User: Which surface of the Toprim domain of Flavobacterium johnsoniae recombination protein RecR does this antibody Fv cover?

Target: QTICVVEDIRDVMAIENTGQYKGIYHVLGGKISPIEGVGPSQLNISSLVEKVKSGKVVEIIFALSSTMEGDTTNFYIYKQIAESEIIISTIARGIS

Starting Fv: VH: EVQLVQSGAEVKKPGSSVKVSCKASGYTFTSYLMSWVRQAPGQGLEWMGVFNPKSGVTNYAQKFQGRVTITADESTSTAYMELSSLRSEDTAVYYCARRLLGGYWVLAYWGQGTLVTVSS VL: NFMLTQPHSVSESPGKTVTISCTRSSGNIGTGFVQWYQQRPGSAPTTVIYEDSKRPSGVPDRFSGSIDSSSNSASLTISGLKTEDEADYYCQSFDVRGQAYVFGGGTKLTVL

Predicted complex (target, then binder):
Amino acid sequence: QTICVVEDIRDVMAIENTGQYKGIYHVLGGKISPIEGVGPSQLNISSLVEKVKSGKVVEIIFALSSTMEGDTTNFYIYKQIAESEIIISTIARGIS
Amino acid sequence: EVQLVQSGAEVKKPGSSVKVSCKASGYTFTSYLMSWVRQAPGQGLEWMGVFNPKSGVTNYAQKFQGRVTITADESTSTAYMELSSLRSEDTAVYYCARRLLGGYWVLAYWGQGTLVTVSS
Amino acid sequence: NFMLTQPHSVSESPGKTVTISCTRSSGNIGTGFVQWYQQRPGSAPTTVIYEDSKRPSGVPDRFSGSIDSSSNSASLTISGLKTEDEADYYCQSFDVRGQAYVFGGGTKLTVL
Repeated sequence: QTICVVEDIRDVMAIENTGQYKGIYHVLGGKISPIEGVGPSQLNISSLVEKVKSGKVVEIIFALSSTMEGDTTNFYIYKQIAESEIIISTIARGIS
Repeated sequence: EVQLVQSGAEVKKPGSSVKVSCKASGYTFTSYLMSWVRQAPGQGLEWMGVFNPKSGVTNYAQKFQGRVTITADESTSTAYMELSSLRSEDTAVYYCARRLLGGYWVLAYWGQGTLVTVSS
Repeated sequence: NFMLTQPHSVSESPGKTVTISCTRSSGNIGTGFVQWYQQRPGSAPTTVIYEDSKRPSGVPDRFSGSIDSSSNSASLTISGLKTEDEADYYCQSFDVRGQAYVFGGGTKLTVL
């Protein structure tokens, strides 16, 4: 099972419009932002981690924004799934 | 004890391909991701890609996309890295490496290295 | 999509302390753990520091690692230098955007 991780539903629509991805999505509902007071508990991160730990996920594709907040969110999720032996990759950032 | 034993040195002509093997022992081969890293003479380390031996899923470094193929044979606990369309700048020592469990970003176990020389 | 810059070489006498820097060119060094590898001539790298400051079993406590967010850099500090510490040292981080391992250019440590 391959899961594409995005910030919000509009990202799903953008990626669907390219025709490049046919799998399922996980919508976080935002990004970690210390400036805006958005922490990990306010996002759909724990449910993603549970999916990974179930053992049915073989690949996660990150499609997060190329910003410090996107990097912070990405790194936080990485740390939560560090023990899982899954491939993590990224979608080319020309899609929006 | 985790061991990664690689195939011997090779001399190749430009335009050809090389396939380096990495035989794993001391752990469950299909339970861990494996990376390939190379090092040109007198130069630094360069990551080439990572492979899941159980699922067959890969993530190749952009520089090598299209030229590198990483595979495995579960029955022999052996990973393979094939690099095609060789050029002189591909002359390097090629390493297989396995990560530390729970230390996803750490390459803790390394093979002894395989020198590949590309010369006309 | 960032580079890690290390000094080309450093030297110091036995018993002294040396610090090797590793500066990240763009983005925040705090968005990826930093590892340090030791490599002796003809040998594969071995890990001396992982996840910024942790030591693997068997690595002496005279090896330490640290992060300085203000200079966007990591440092490897080796105290009580021994001649056996003479080696190349590489920092490495992970580029979460590119999902790629990034290595520094390496530092040759000479123990005089």

Reply: It covers a helix bearing target D71, F75, Y78 and K79, the following loop around E85, and the strand from I87 to T90. The light chain lies mainly along the helix, the heavy chain mainly over the loop and strand. Numbering is sequential along each chain. Every structure and binding verdict here comes from prediction, with nothing measured. Each mutant is compared with the template, the best design so far.

User: Does light R97→E improve binding to the target?

Reply: No, it makes predicted binding far worse. In CDR-L3, the arginine rests against target S66 and forms a salt bridge with D71. With glutamate, the Fv cannot be placed reliably, plausibly because two negative charges would meet.

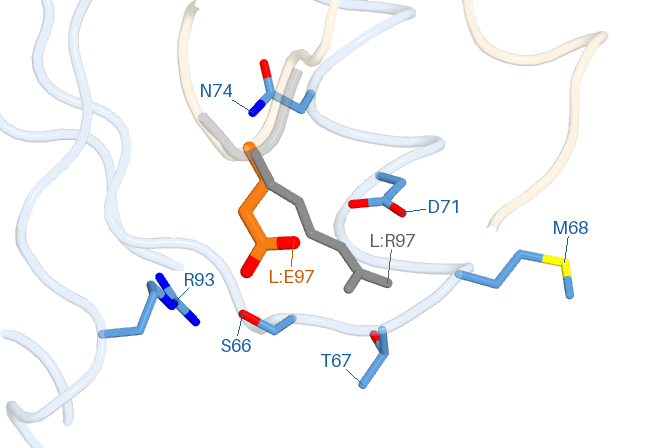
Light R97→E is overlaid on the template's pose, with the old side chain gray, the new one orange and target residues, including S66 and D71, blue. Throughout, dashed lines are the polar contacts of just the one model drawn; some don't hold up in repeat predictions, and the text doesn't count them.

User: Does heavy G103→S tighten or loosen the modelled complex?

Reply: It tightens the modelled complex, and this mutant becomes the template. The CDR-H3 glycine has no consistent target contact, while serine grazes target A82. So faint a contact explains little, though serine may restrain a flexible loop.

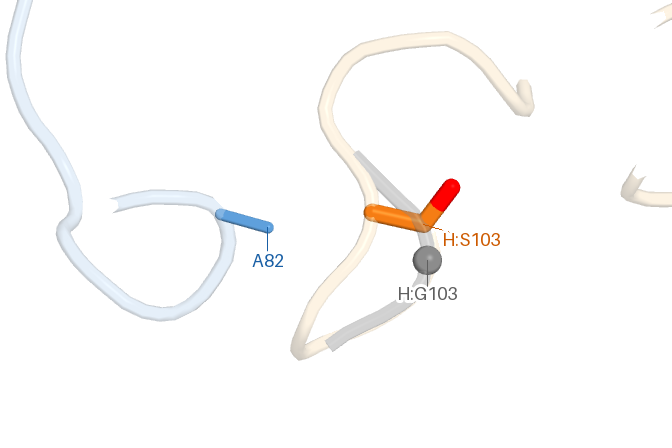
Heavy G103→S is shown with target A82.

User: Is light R97→N an upgrade?

Reply: No, a predicted downgrade. Asparagine only brushes target D71, N74 and T90. Shorter and uncharged, it loses the salt bridge and the S66 contact, which probably accounts for the drop.

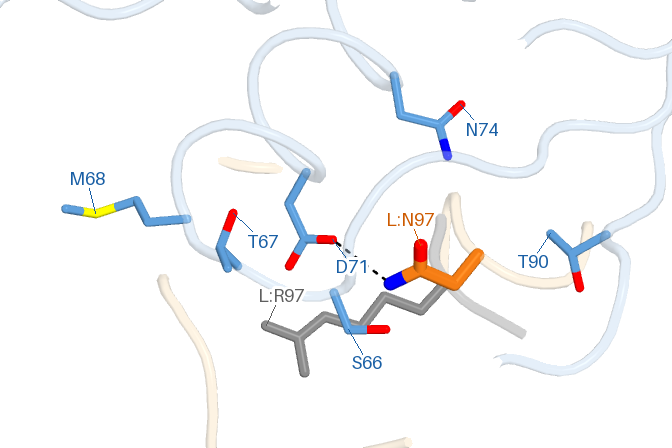
Light R97→N is shown with target S66, D71, N74 and T90.

User: Does light F33→Y improve binding?

Reply: Yes, predicted binding improves, and the replacement joins the template. Both rings at this CDR-L1 position lie against target F75 and K79. The added hydroxyl may suit the polar surroundings of a lysine, but the unchanged contacts leave the cause open.

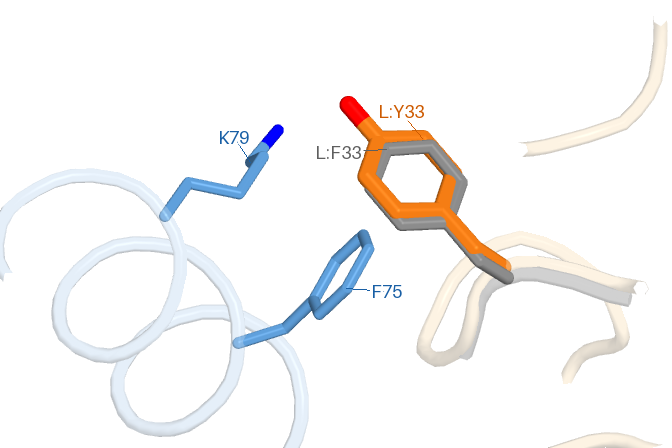
Light F33→Y appears beside target F75 and K79.

User: Does light G32→I tighten or loosen the complex?

Reply: It loosens the computed complex greatly. This CDR-L1 glycine just reaches target F75, and the isoleucine mutant has no dependable bound arrangement. A branched side chain may crowd the helix or distort the binder's loop.

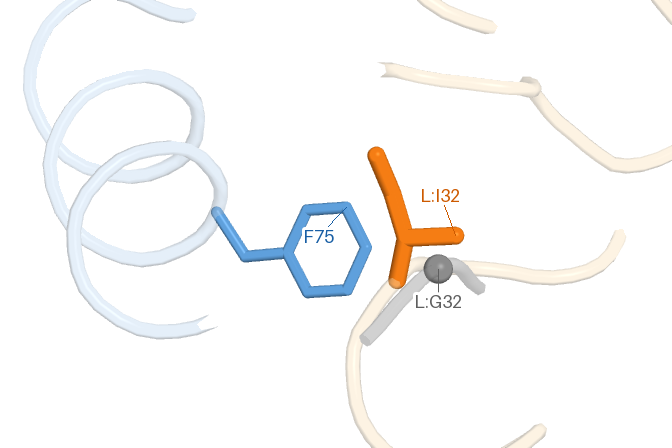
Light G32→I appears beside target F75.

User: Is light T31→S an upgrade?

Reply: No, the model makes it a downgrade. Threonine in CDR-L1 sits against target D71, whereas serine merely skims F75. Both carry a hydroxyl, so threonine's methyl group probably supplies useful packing.

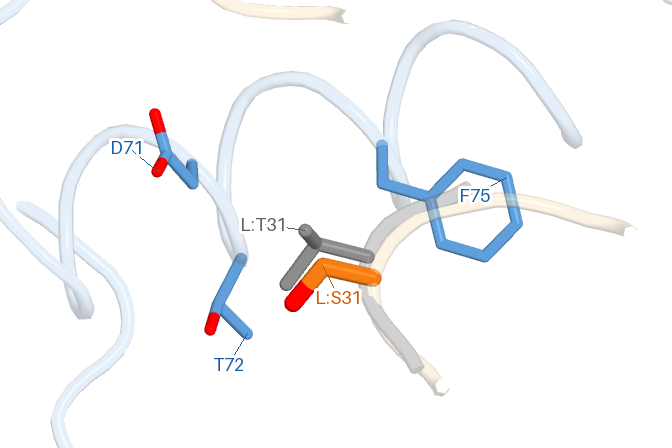
Light T31→S is drawn with target D71, T72 and F75.

User: Does heavy G102→A improve binding?

Reply: No, it's predicted to be roughly neutral, so the template keeps glycine. Either residue at this CDR-H3 position makes only glancing contact with target A82 and E83. The extra methyl group seems to fit without adding anything.

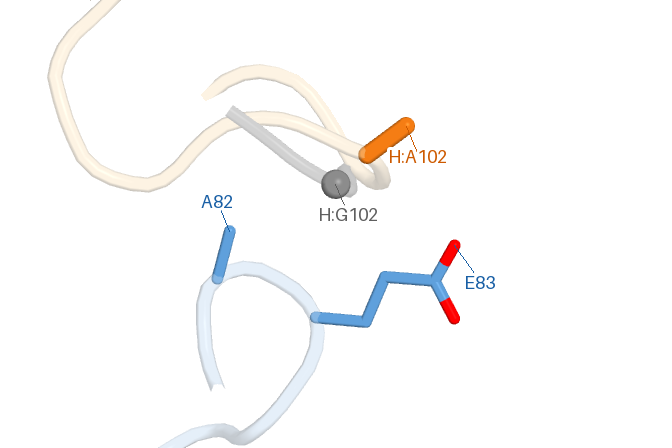
Heavy G102→A is drawn with target A82 and E83.

User: In the computational model, does heavy F51→H tighten or loosen the complex?

Reply: Neither; modelled binding is about the same, and phenylalanine stays. Both rings in CDR-H2 scarcely reach target I87, which may be why a more polar one matters little.

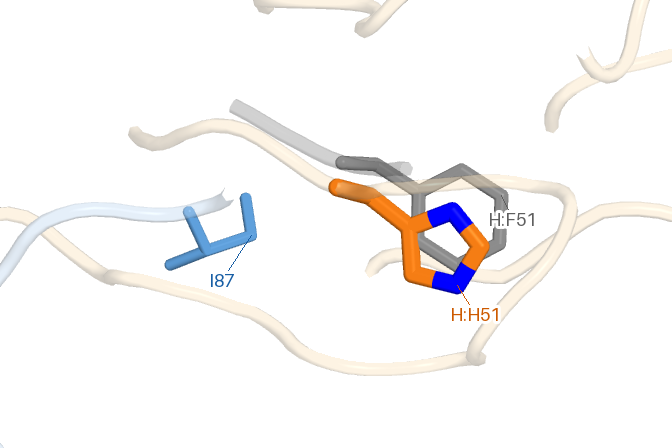
Heavy F51→H is shown with target I87.

User: Is light Y33→W an upgrade?

Reply: No, a computed downgrade. Tryptophan meets target F75 and K79 just as tyrosine does, so the contacts don't explain the loss. Its larger double ring may fit less comfortably against the helix.

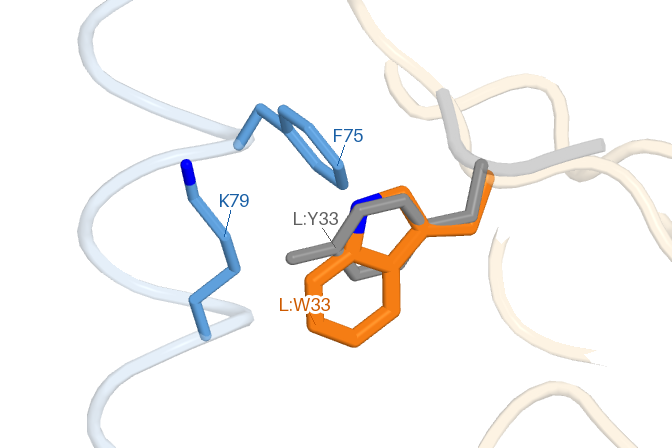
Light Y33→W is shown with target F75 and K79.

User: Does light F94→L improve binding?

Reply: Yes, binding is predicted to strengthen, and leucine enters the template. This CDR-L3 position stays against target Y78. Elsewhere, heavy V57 gains contact with target V58, and heavy Y104 with target I81 and A82. A smaller hydrophobic side chain may let the heavy chain settle closer.

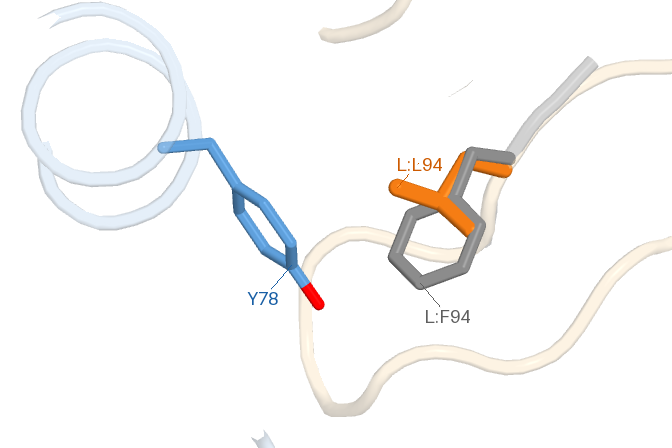
Light F94→L appears beside target Y78.

User: Does light G32→N tighten or loosen the complex?

Reply: It loosens the predicted complex sharply. Asparagine makes fuller contact with target F75 than glycine does, but heavy Y104 loses its hydrogen bond to the backbone of target I86, and light N28 parts from target M68. Since polar asparagine and hydrophobic isoleucine both fare badly, the position probably needs glycine's small size or backbone freedom.

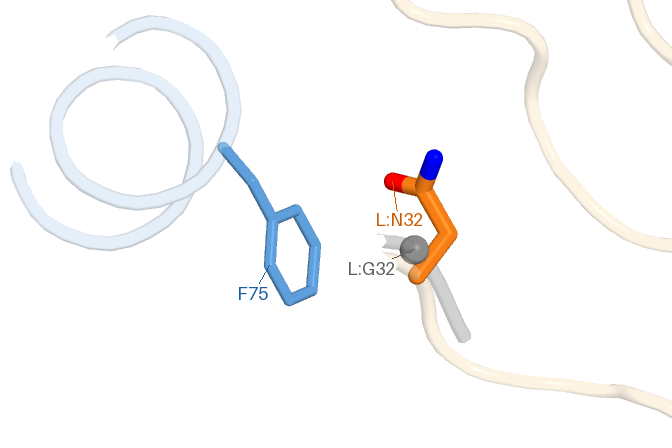
Light G32→N appears beside target F75.

User: Is light R97→K an upgrade?

Reply: No, a large predicted downgrade. Lysine keeps the charge yet loses the salt bridge to target D71 and the packing against S66. A backbone hydrogen bond to target T90 and a new contact between heavy W105 and target A82 do not compensate. Taken with glutamate and asparagine, this suggests that arginine's reach and flat guanidinium group matter beyond charge alone.

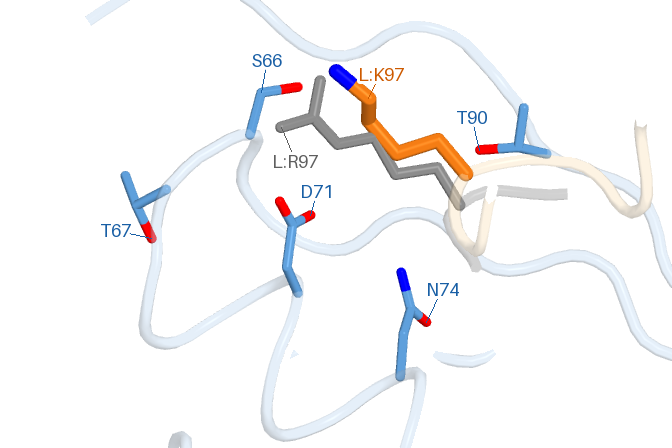
Light R97→K is drawn with target S66, D71 and T90.

User: Does heavy R99→D improve binding?

Reply: No, expected binding is much worse. This CDR-H3 arginine hydrogen-bonds to the backbone of target A82 and S84, and lies against E85 in a salt bridge. The aspartate mutant yields no trustworthy placement. Its short, acidic side chain cannot donate those bonds and probably repels target E85.

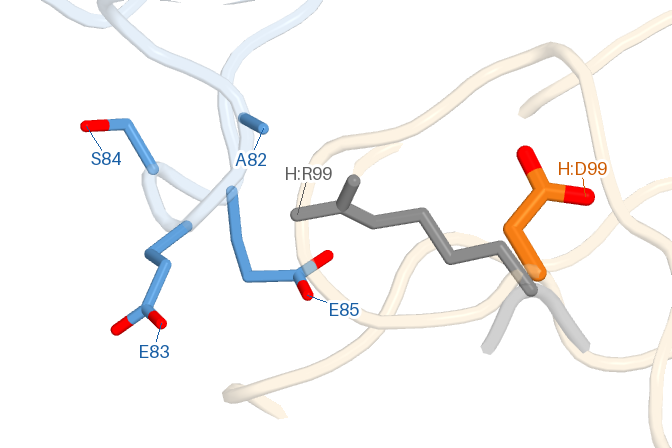
Heavy R99→D is overlaid on the template's pose beside target A82, E83, S84 and E85.

User: Does heavy R99→F tighten or loosen the complex?

Reply: It loosens the modelled complex severely, leaving the Fv's position uncertain. Phenylalanine offers bulk but neither arginine's charge nor its hydrogen-bond donors. Aspartate lacks those donors and the positive charge too, so losing the polar hold on the target loop is the likely common cause.

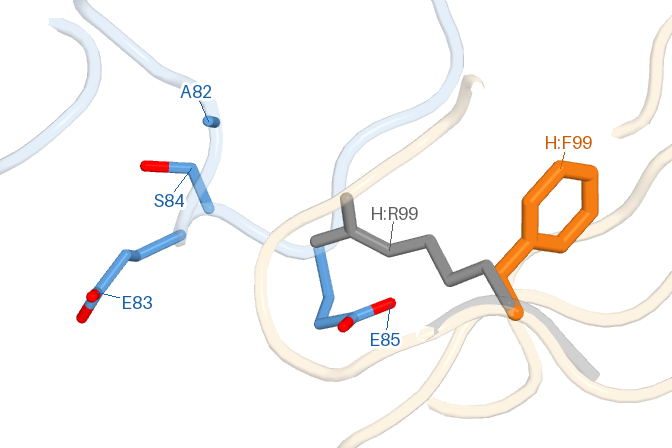
Heavy R99→F is overlaid on the template's pose beside target A82, E83, S84 and E85.

User: Is heavy L33→R an upgrade?

Reply: No, a steep downgrade in the prediction. The CDR-H1 leucine nestles against target E85, I86 and I87, with a backbone hydrogen bond to E85. Arginine gives no convincing bound structure. Despite the nearby glutamate, this spot appears to favor compact hydrophobic packing.

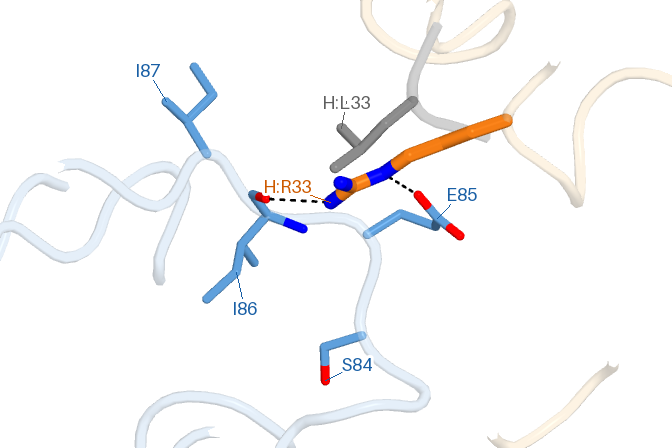
Heavy L33→R is shown with target S84, E85, I86 and I87.

User: Which design is best overall?

Reply: It is the template carrying heavy G103→S and light F33→Y/F94→L. Its predicted binding is far better than the starting Fv's, and its interface is modelled with confidence.

Its sequence: VH: EVQLVQSGAEVKKPGSSVKVSCKASGYTFTSYLMSWVRQAPGQGLEWMGVFNPKSGVTNYAQKFQGRVTITADESTSTAYMELSSLRSEDTAVYYCARRLLGSYWVLAYWGQGTLVTVSS VL: NFMLTQPHSVSESPGKTVTISCTRSSGNIGTGYVQWYQQRPGSAPTTVIYEDSKRPSGVPDRFSGSIDSSSNSASLTISGLKTEDEADYYCQSLDVRGQAYVFGGGTKLTVL

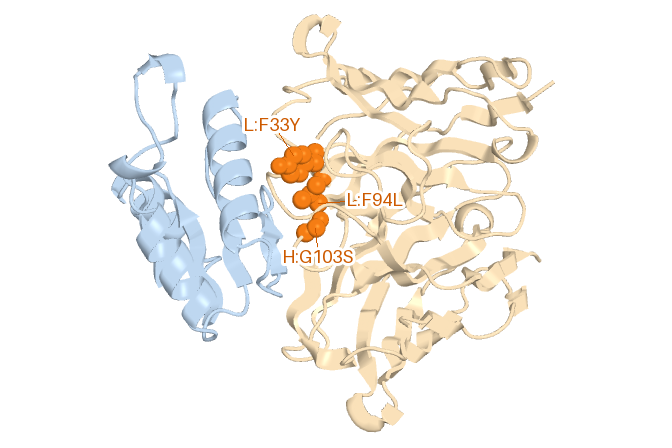
The whole final complex shows the target in pale blue and the binder in pale orange, with side chains that differ from the start as orange spheres.

User: What does this target want from a binder?

Reply: The predictions favor an arginine near each end of the target helix: light R97 at target D71, and heavy R99 at target E85 and the neighboring backbone. Between them, light Y33 and V96 and heavy Y104 and W105 cover the helix face around target F75, Y78 and K79. Along the target loop and strand, heavy L33, V50 and V57 give hydrophobic packing around I87, while heavy N52 and N59 hydrogen-bond to the backbone. Several of these positions are never varied, so their roles rest on modelled contacts alone.

The predictions also prefer serine at heavy 103, threonine at light 31, glycine at light 32, tyrosine at light 33 and leucine at light 94. They argue against replacing either arginine, even with lysine at light 97, adding bulk at light 32, enlarging light 33 to tryptophan, or putting a long, charged side chain at heavy 33.